# Mutating an antibody Fv against a bacterial VOC domain protein

Target, a bacterial VOC domain-containing protein: MSTPVISGDGIFSHIFIGAADLQKSVAFYDAALGALGIKNLGPFNNGWVLFGREKPAFIIARPGNGEAPSSNGVTIGFAAATPAEVDAFHAAGLAAGGIDEGQPGARGHLPGAYAAYLRDPAGNKVCSYTFV

Starting antibody Fv: VH: QVQLQQSDAELVKPGASVKISCKASGYIYDGYEMHWVKQKPEQGLEWIGYIVFKNGNTKYNEKFKGKATLTADKSSSTAYMQLNSLTSEDSAVYFCKMIGNLYWGQGTTLTVSS VL: DIVMTQSQKFMSTSLGNRVSVTCKASQNVGGGLAWFQQKPGQSPKTLIYSADVRNSGVPDRFTGSGSGTDFTLTINNVQSEDLAEYFCQQSYSDTRTFGGGTKLEIK

Backbone model:
């Protein structure tokens, strides 16, 4: 079994994204990331909501300038341990207000990859990926 | 789930000191703040300060500087608050809470009586 | 210090009604606002954080709204177990402050 080309490197301190409706975005990520074992770690200071497995690494907040969030061309990938977790991520996210952007399955450009894609309630594109 | 278990109620004389503990069960992120709150009978809530387990950093409400001293033991996941030079004005219920986990301790009643 | 004002000390209502508890900050606190419920003889419990996000397990008849300086906790379809005192707290500044509380009574 070969090592996947895209496998993470720990170069991010954190990822920060905008929410249009914070309650809806939190509900979506509670469900979708919960399926991956990524937890809601609660609020921080001025209303940021922190997510992580053990340490905060993914942050949702209202945009500081009051404008609608914008992330066209960005995709944030969350690691999954198994294809079953990818399936659960996608199903839980759809049930919690997400929009389908790619059904769970193989990806031809990434041999051995099993992935699913969603849009969150604010239109941010996210995926979950594991290597089979 | 994280639960915060505080030490038992205390009855002490004026001028004494007391140390109240707050133990977290389960895993906690040691970069989060453990806060302490005072509630006097039939009065509101008053923030005392916080401590961070990771590095021992503290922040105090100016009203409580010199009255309260916050410490923590990372290895036991236990935070401590020492209250000095006790007077009847220090009689209250004291709560710990952890913002990141959205949990409150059960409270520790302190009675300062001659 | 940022002063948090809950102008209504007491509110009285009937089962099934809708009530709104207000909280005003002396300066802009953004979304750094939480609501707590405290029943007699119990520790406070977090209902709402980040102004409008319900804590896990909180019924959706509890709704937080507002930003900046004016915040509201709305309780729809009031139930007997909602007999409690409700506090707001700001976490925008390092010196956290609480509102004075609003006691909800049910006729």
């Amino acid at each position: 079994m070969s090592t996947p080309v895209i496998s993470g490197d720990g170069i991010f301190s954190h990822i920060f994204i905008g929410a249009a409706d914070l309650q809806k975005s939190v509900a979506f990520y509670d469900a979708a990331l919960g399926a991956l074992g990524i937890k809601n770690l609660g609020p921080f200071n001025n209303g940021w909501v922190l997510f992580g497995r053990e340490k905060p690494a993914f942050i949702i907040a209202r945009p500081g300038n009051g404008e609608a969030p914008s992330s066209n061309g960005v995709t944030i990938g969350f690691a999954a341990a198994t294809p079953a977790e990818v399936d659960a991520f996608h199903a839980a996210g759809l049930a919690a207000g997400g929009i389908d952007e790619g059904q769970p399955g193989a990806r031809g450009h990434l041999p051995g990859a099993y992935a699913a894609y969603l849009r969150d309630p604010a239109g941010n594109k996210v995926c979950s990926y594991t290597f089979v | 789930q994280v639960q915060l278990q505080q030490s038992d109620a205390e009855l002490v004389k004026p001028g004494a000191s007391v140390k109240i503990s707050c133990k977290a069960s389960g895993y906690i992120y040691d970069g989060y703040e453990m806060h302490w709150v005072k509630q006097k009978p039939e009065q509101g809530l008053e923030w005392i300060g916080y401590i961070v387990f990771k590095n021992g950093n503290t922040k105090y409400n100016e009203k409580f500087k010199g009255k309260a001293t916050l410490t923590a033991d990372k290895s036991s996941s236990t935070a401590y608050m020492q209250l000095n030079s006790l007077t009847s004005e220090d009689s209250a219920v004291y709560f710990c809470k952890m913002i990141g986990n959205l949990y409150w301790g059960q409270g520790t009643t302190l009675t300062v009586s001659s | 210090d940022i002063v948090m004002t809950q102008s209504q000390k007491f509110m009285s209502t009937s089962l099934g009604n809708r009530v709104s508890v207000t909280c005003k900050a002396s300066q802009n606190v953004g979304g750094g606002l939480a609501w707590f419920q405290q029943k007699p003889g119990q520790s406070p419990k977090t209902l709402i954080y980040s102004a409008d996000v319900r804590n896990s397990g909180v019924p959706d008849r509890f709704t937080g709204s507002g930003s900046g300086t004016d915040f509201t906790l709305t309780i729809n379809n009031v139930q007997s177990e909602d007999l409690a005192e409700y506090f707001c707290q700001q976490s925008y500044s390092d010196t956290r402050t609480f509102g004075g509380g609003t006691k909800l009574e049910i006729k």

The site centred on the target's strands Asn40–Asn45 and Trp48–Leu50 and the loop between them. Around these lay helical Leu22, Gln23 and Val26, the Glu54–Pro56 loop, and Arg62.

Binder residues are marked HC (heavy chain) or LC (light chain) and numbered sequentially along each chain; unmarked residues belong to the target. Every structure and binding outcome here came from computation, not experiment. Each round was compared with the parent, the best design up to that point.

## Round 1

LC p.Tyr49Asn replaced a framework tyrosine that hydrogen-bonded to Asn40 and rested against Pro43 and Val49.

Predicted binding was far weaker, and no reliable pose emerged. Asparagine can form hydrogen bonds, but it probably lacked the reach and broad ring needed to serve both the polar and nonpolar partners.

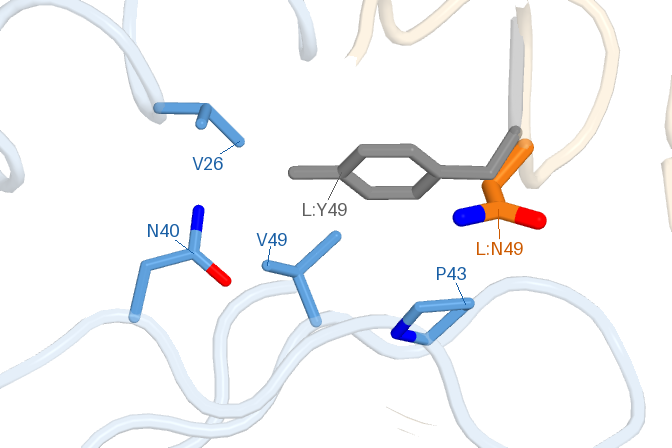
LC p.Tyr49Asn overlaid on the parent's pose near Asn40, Pro43 and Val49, with the old side chain gray, the new one orange and the target blue. Dashes in these pictures mark polar contacts in a single prediction; the description keeps to bonds found in a majority of the models.

## Round 2

HC p.Leu102Thr was combined with LC p.Gly32Phe/p.Tyr92Leu. HC Leu102 had packed against Pro43, LC Gly32 had shared a backbone hydrogen bond with Asn46, and LC Tyr92 had leaned on Asn46.

The variant ranked far lower and could not be placed with confidence. A bulky ring replacing glycine may have crowded the Asn46 loop, though any of the mutations could have been responsible.

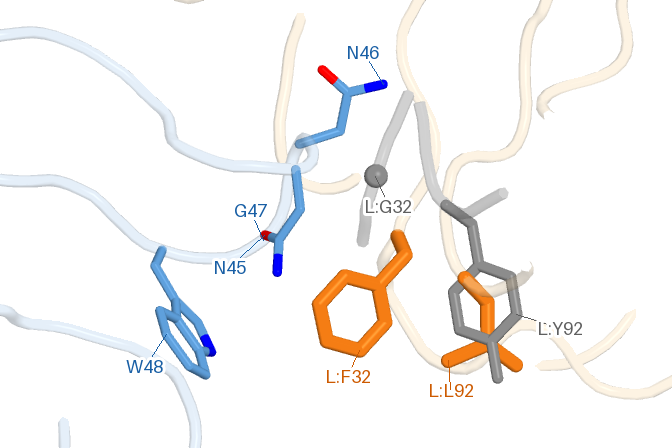
LC p.Gly32Phe/p.Tyr92Leu beside Asn45, Asn46, Gly47 and Trp48.

## Round 3

LC p.Asp52Ser removed the CDR-L2 carboxylate that formed a salt bridge with Arg62.

This design was predicted to bind much worse, and its pose was uncertain. Neutral serine cannot supply the charge pairing, which the starting interface may have needed.

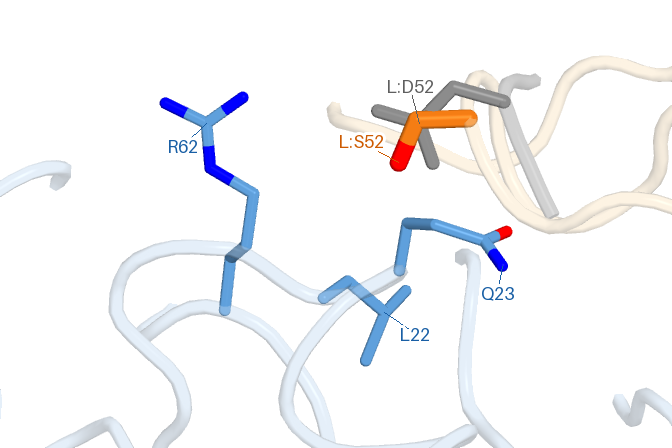
LC p.Asp52Ser near Leu22, Gln23 and Arg62.

## Round 4

LC p.Ser50Ala/p.Tyr92His altered both the tyrosine against Asn46 and a serine lying on Gly47. That serine hydrogen-bonded to the Gly47 backbone and, through its own backbone, to Arg62.

The pair ranked far below the parent, without a dependable pose. Losing the serine hydroxyl was a plausible cause, but the histidine's effect could not be separated from it.

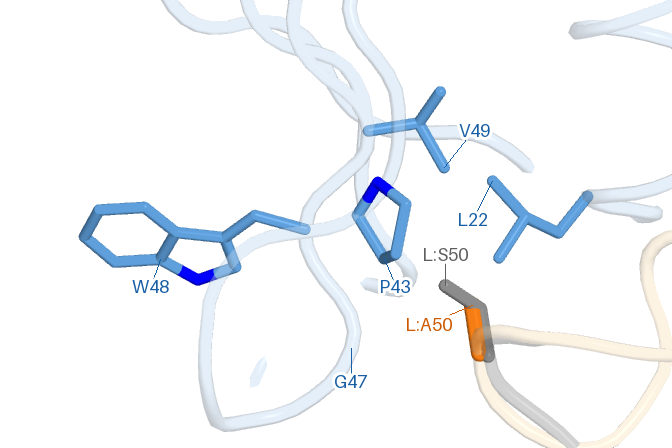
LC p.Ser50Ala with Leu22, Pro43, Gly47, Trp48 and Val49.

## Round 5

Next came LC p.Gly31Ser/p.Val53Ile/p.Ser91Pro. The glycine had grazed Asn46, Gly47 and Arg62, the valine had packed against Leu22 and Val26, and the serine had hydrogen-bonded to the Asn45 backbone.

Predicted binding fell sharply, leaving no trustworthy pose. Proline lacks a hydroxyl and constrains the backbone, while isoleucine might have crowded the helix. Neither explanation was tested alone.

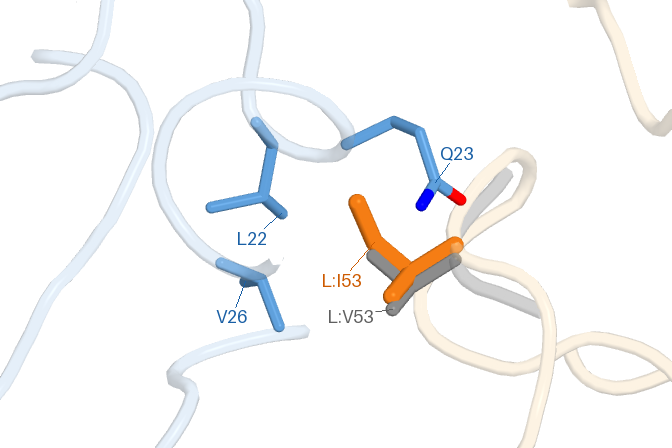
LC p.Val53Ile overlaid on the parent's pose beside Leu22, Gln23 and Val26.

## Round 6

HC p.Tyr32Ser accompanied LC p.Gly32Ser. The tyrosine had hydrogen-bonded to the Leu41 backbone and covered Leu41 and Leu50; the glycine had bonded to the Asn46 backbone.

The design ranked much lower, and its position on the target was unresolved. Stripping an aromatic ring from the leucines may have been costly, as may adding a side chain beside Asn46.

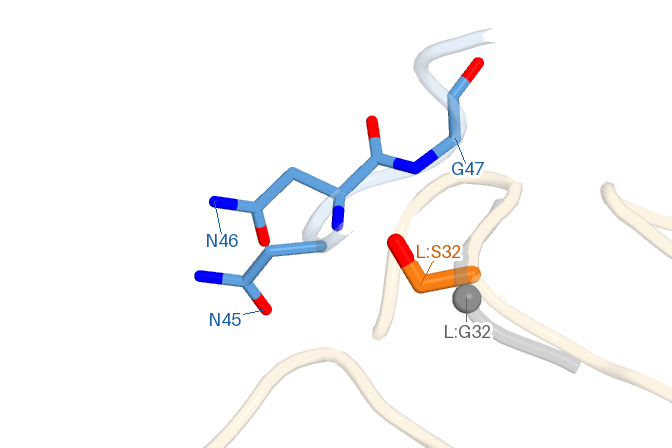
LC p.Gly32Ser near Asn45, Asn46 and Gly47.

## Round 7

LC p.Gly30Glu put an acidic side chain at a CDR-L1 position with no consistent target contact.

Predicted binding was stronger, and this variant became the parent. LC Glu30 packed against Asn46 and hydrogen-bonded to it, although the LC Ser50 backbone bond to Arg62 disappeared. Glutamate's length and hydrogen-bond-accepting tip apparently suited the asparagine amide.

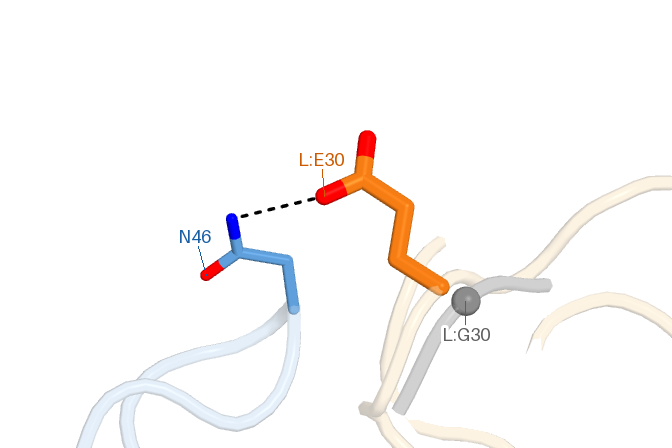
LC p.Gly30Glu beside Asn46.

## Round 8

LC p.Ser50Gly/p.Arg96Lys changed the serine bonded to Gly47 and an arginine that hydrogen-bonded to Asn45.

The result ranked far lower. LC Gly50 made a backbone bond to Arg62 but lost the Gly47 contacts, and LC Lys96 only brushed Asn45. LC Glu30 and LC Gly31 also let go of Asn46. The hold on this loop seemed to loosen as a whole, despite the retained positive charge.

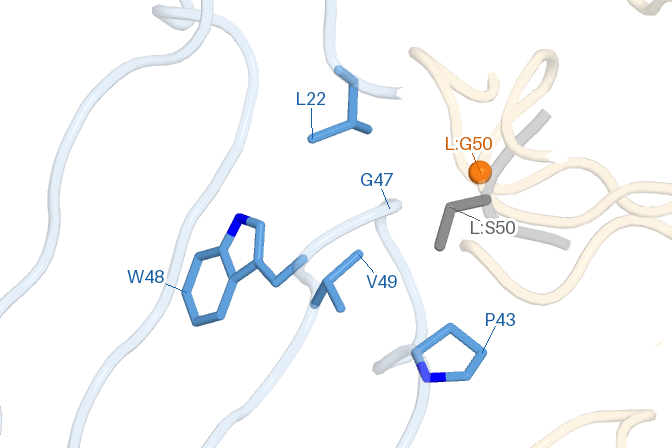
LC p.Ser50Gly with Leu22, Pro43, Gly47, Trp48 and Val49.

## Round 9

LC p.Ser50Tyr/p.Arg96Ser revisited the same partners of Gly47 and Asn45, enlarging one and shortening the other.

It was predicted to bind far worse, with no credible pose. Tyrosine may have been too large beside Gly47, or serine too short to reach Asn45.

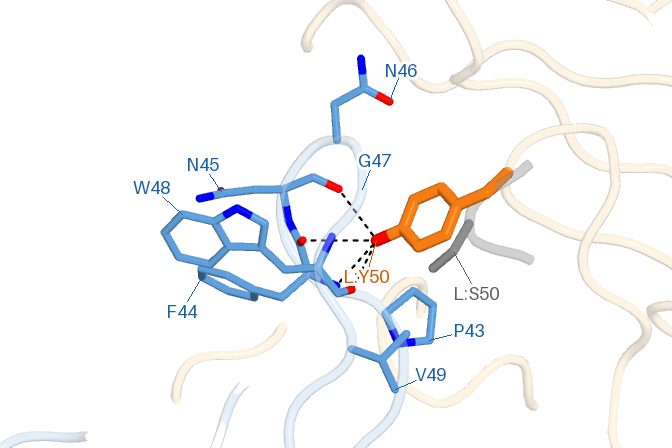
LC p.Ser50Tyr against the stretch from Pro43 to Val49.

## Round 10

In LC p.Asp52Ser/p.Tyr92Gln/p.Ser93Asn, the outgoing aspartate had paired with Arg62, the tyrosine had packed against Asn46, and the serine had lacked a steady partner.

This combination ranked higher and was carried forward. LC Ser52 only skimmed Leu22 and Gln23, and LC Asn93 skimmed Asn45. Backbone bonds to Asn46 passed from LC Gly31 and LC Gly32 to LC Ser91 and LC Gln92, while LC Ser91 released Asn45. HC Ile99 gained packing against Phe44, and HC Gly100 a backbone bond with Pro43.

Unlike in round 3, the salt bridge was dispensable, perhaps because LC Glu30 and the rearranged contacts compensated. No single mutation could be credited.

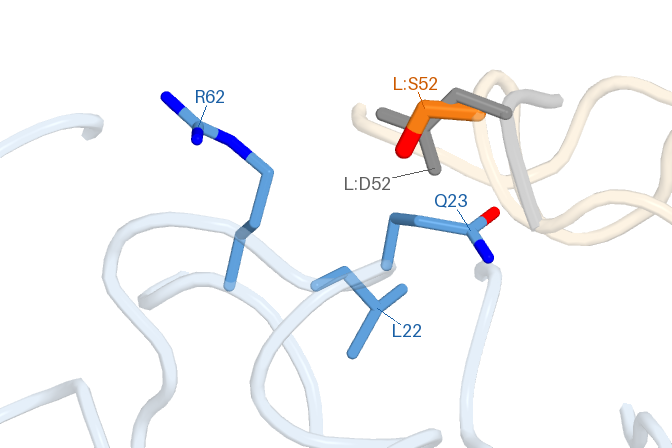
LC p.Asp52Ser with Leu22, Gln23 and Arg62.

## Round 11

HC p.Tyr27Glu was joined by LC p.Gly31Arg/p.Asn93Leu. The old residues made only glancing contacts: the tyrosine with Glu54, the glycine with Asn46 and Gly47, and the asparagine with Asn45.

Predicted binding was weaker. HC Glu27 formed a salt bridge with Lys39, and LC Leu93 found no steady partner. LC Arg31 made a backbone bond with Asn46 but pressed against the like-charged Arg62. Some starting contacts returned, while the recent ones to Pro43 and Phe44 vanished. That loss and charge repulsion may have outweighed the gains.

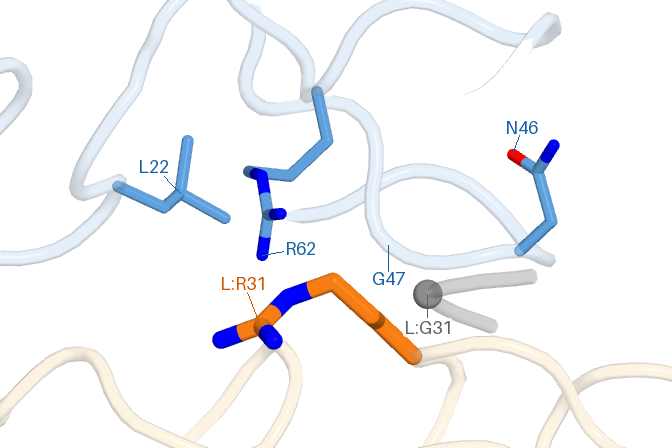
LC p.Gly31Arg among Leu22, Asn46, Gly47 and Arg62.

## Round 12

HC p.Ile28Ser/p.Leu102Gly shrank an isoleucine without lasting target contact and the leucine against Pro43.

The variant was predicted to bind better and took over as parent. HC Ser28 lay against Glu54 and hydrogen-bonded to its backbone. HC Gly102 had no steady contact, but neighbouring HC Asn101 now bonded to the backbones of Asn40 and Leu41 and packed against Leu41, replacing HC Tyr32 as its hydrogen-bond partner. Glycine may have let CDR-H3 settle along the strand, though the two mutations were not tested separately.

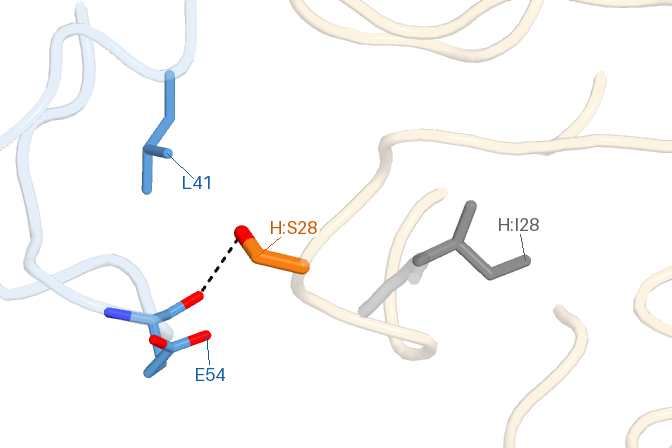
HC p.Ile28Ser near Leu41 and Glu54, with the old binder overlaid on the new pose.

## Round 13

LC p.Gly31Asp replaced the glycine that lightly touched Asn46 and Gly47.

Predicted binding was essentially unchanged, so the parent stayed. LC Asp31 formed a salt bridge with Arg62, and the contacts did not explain why this brought no gain.

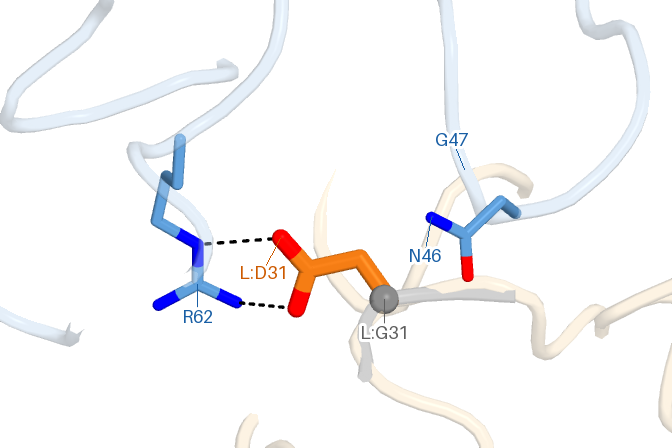
LC p.Gly31Asp near Asn46, Gly47 and Arg62.

## Round 14

HC p.Tyr32Asp exchanged a ring now resting on Leu50 and Pro56 for a short, charged side chain.

The design ranked far lower. It adopted a different pose, in which HC Asp32 had no stable contact. As round 6 had hinted, this nonpolar patch probably needed a large side chain to cover it.

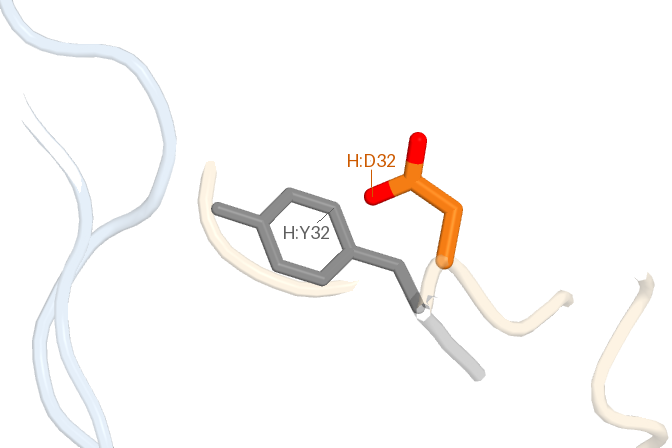
HC p.Tyr32Asp, with the old binder overlaid on the new pose and no target residue close enough to draw.

## What the target favored

The best design came from round 12 and carried HC p.Ile28Ser/p.Leu102Gly and LC p.Gly30Glu/p.Asp52Ser/p.Tyr92Gln/p.Ser93Asn. It ranked far above the start, with a confidently predicted interface.

Final Fv: VH: QVQLQQSDAELVKPGASVKISCKASGYSYDGYEMHWVKQKPEQGLEWIGYIVFKNGNTKYNEKFKGKATLTADKSSSTAYMQLNSLTSEDSAVYFCKMIGNGYWGQGTTLTVSS VL: DIVMTQSQKFMSTSLGNRVSVTCKASQNVEGGLAWFQQKPGQSPKTLIYSASVRNSGVPDRFTGSGSGTDFTLTINNVQSEDLAEYFCQQSQNDTRTFGGGTKLEIK

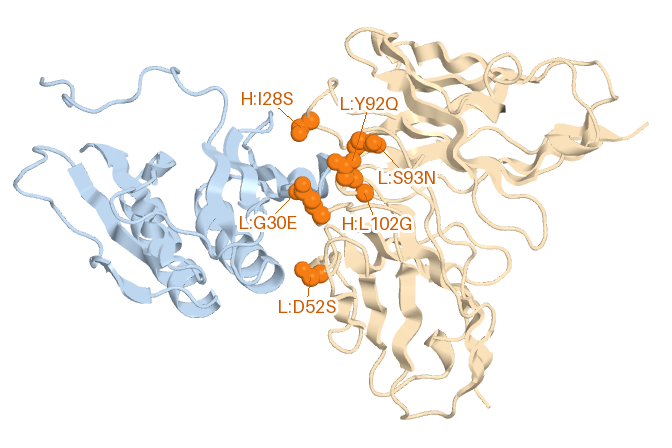
The final complex, with the target pale blue, the binder pale orange and side chains differing from the start as orange spheres.

The predictions favored aromatic rings on the nonpolar patches: LC Tyr49 over Pro43 and Val49, and HC Tyr32 over Leu50 and Pro56. HC Tyr29 added packing on Lys55 and Pro56, HC Ile99 on Phe44, and LC Val53 on the helix.

Elsewhere they favored well-placed hydrogen bonds. Long polar side chains, LC Glu30 and LC Arg96, reached Asn46 and Asn45, while small hydroxyls, LC Ser50 and HC Ser28, met the backbones of Gly47 and Glu54. HC Gly100 and HC Asn101 engaged the strand backbone, and LC Ser91 and LC Gln92 that of Asn46.

The clearest changes to avoid were trading LC Tyr49 or HC Tyr32 for short polar residues. Combined mutations also cautioned, less conclusively, against replacing LC Ser50, LC Arg96 or LC Gly32, or putting positive charge beside Arg62. A salt bridge to Arg62 appeared important only in the starting design; once the other contacts were in place, adding one brought no predicted benefit.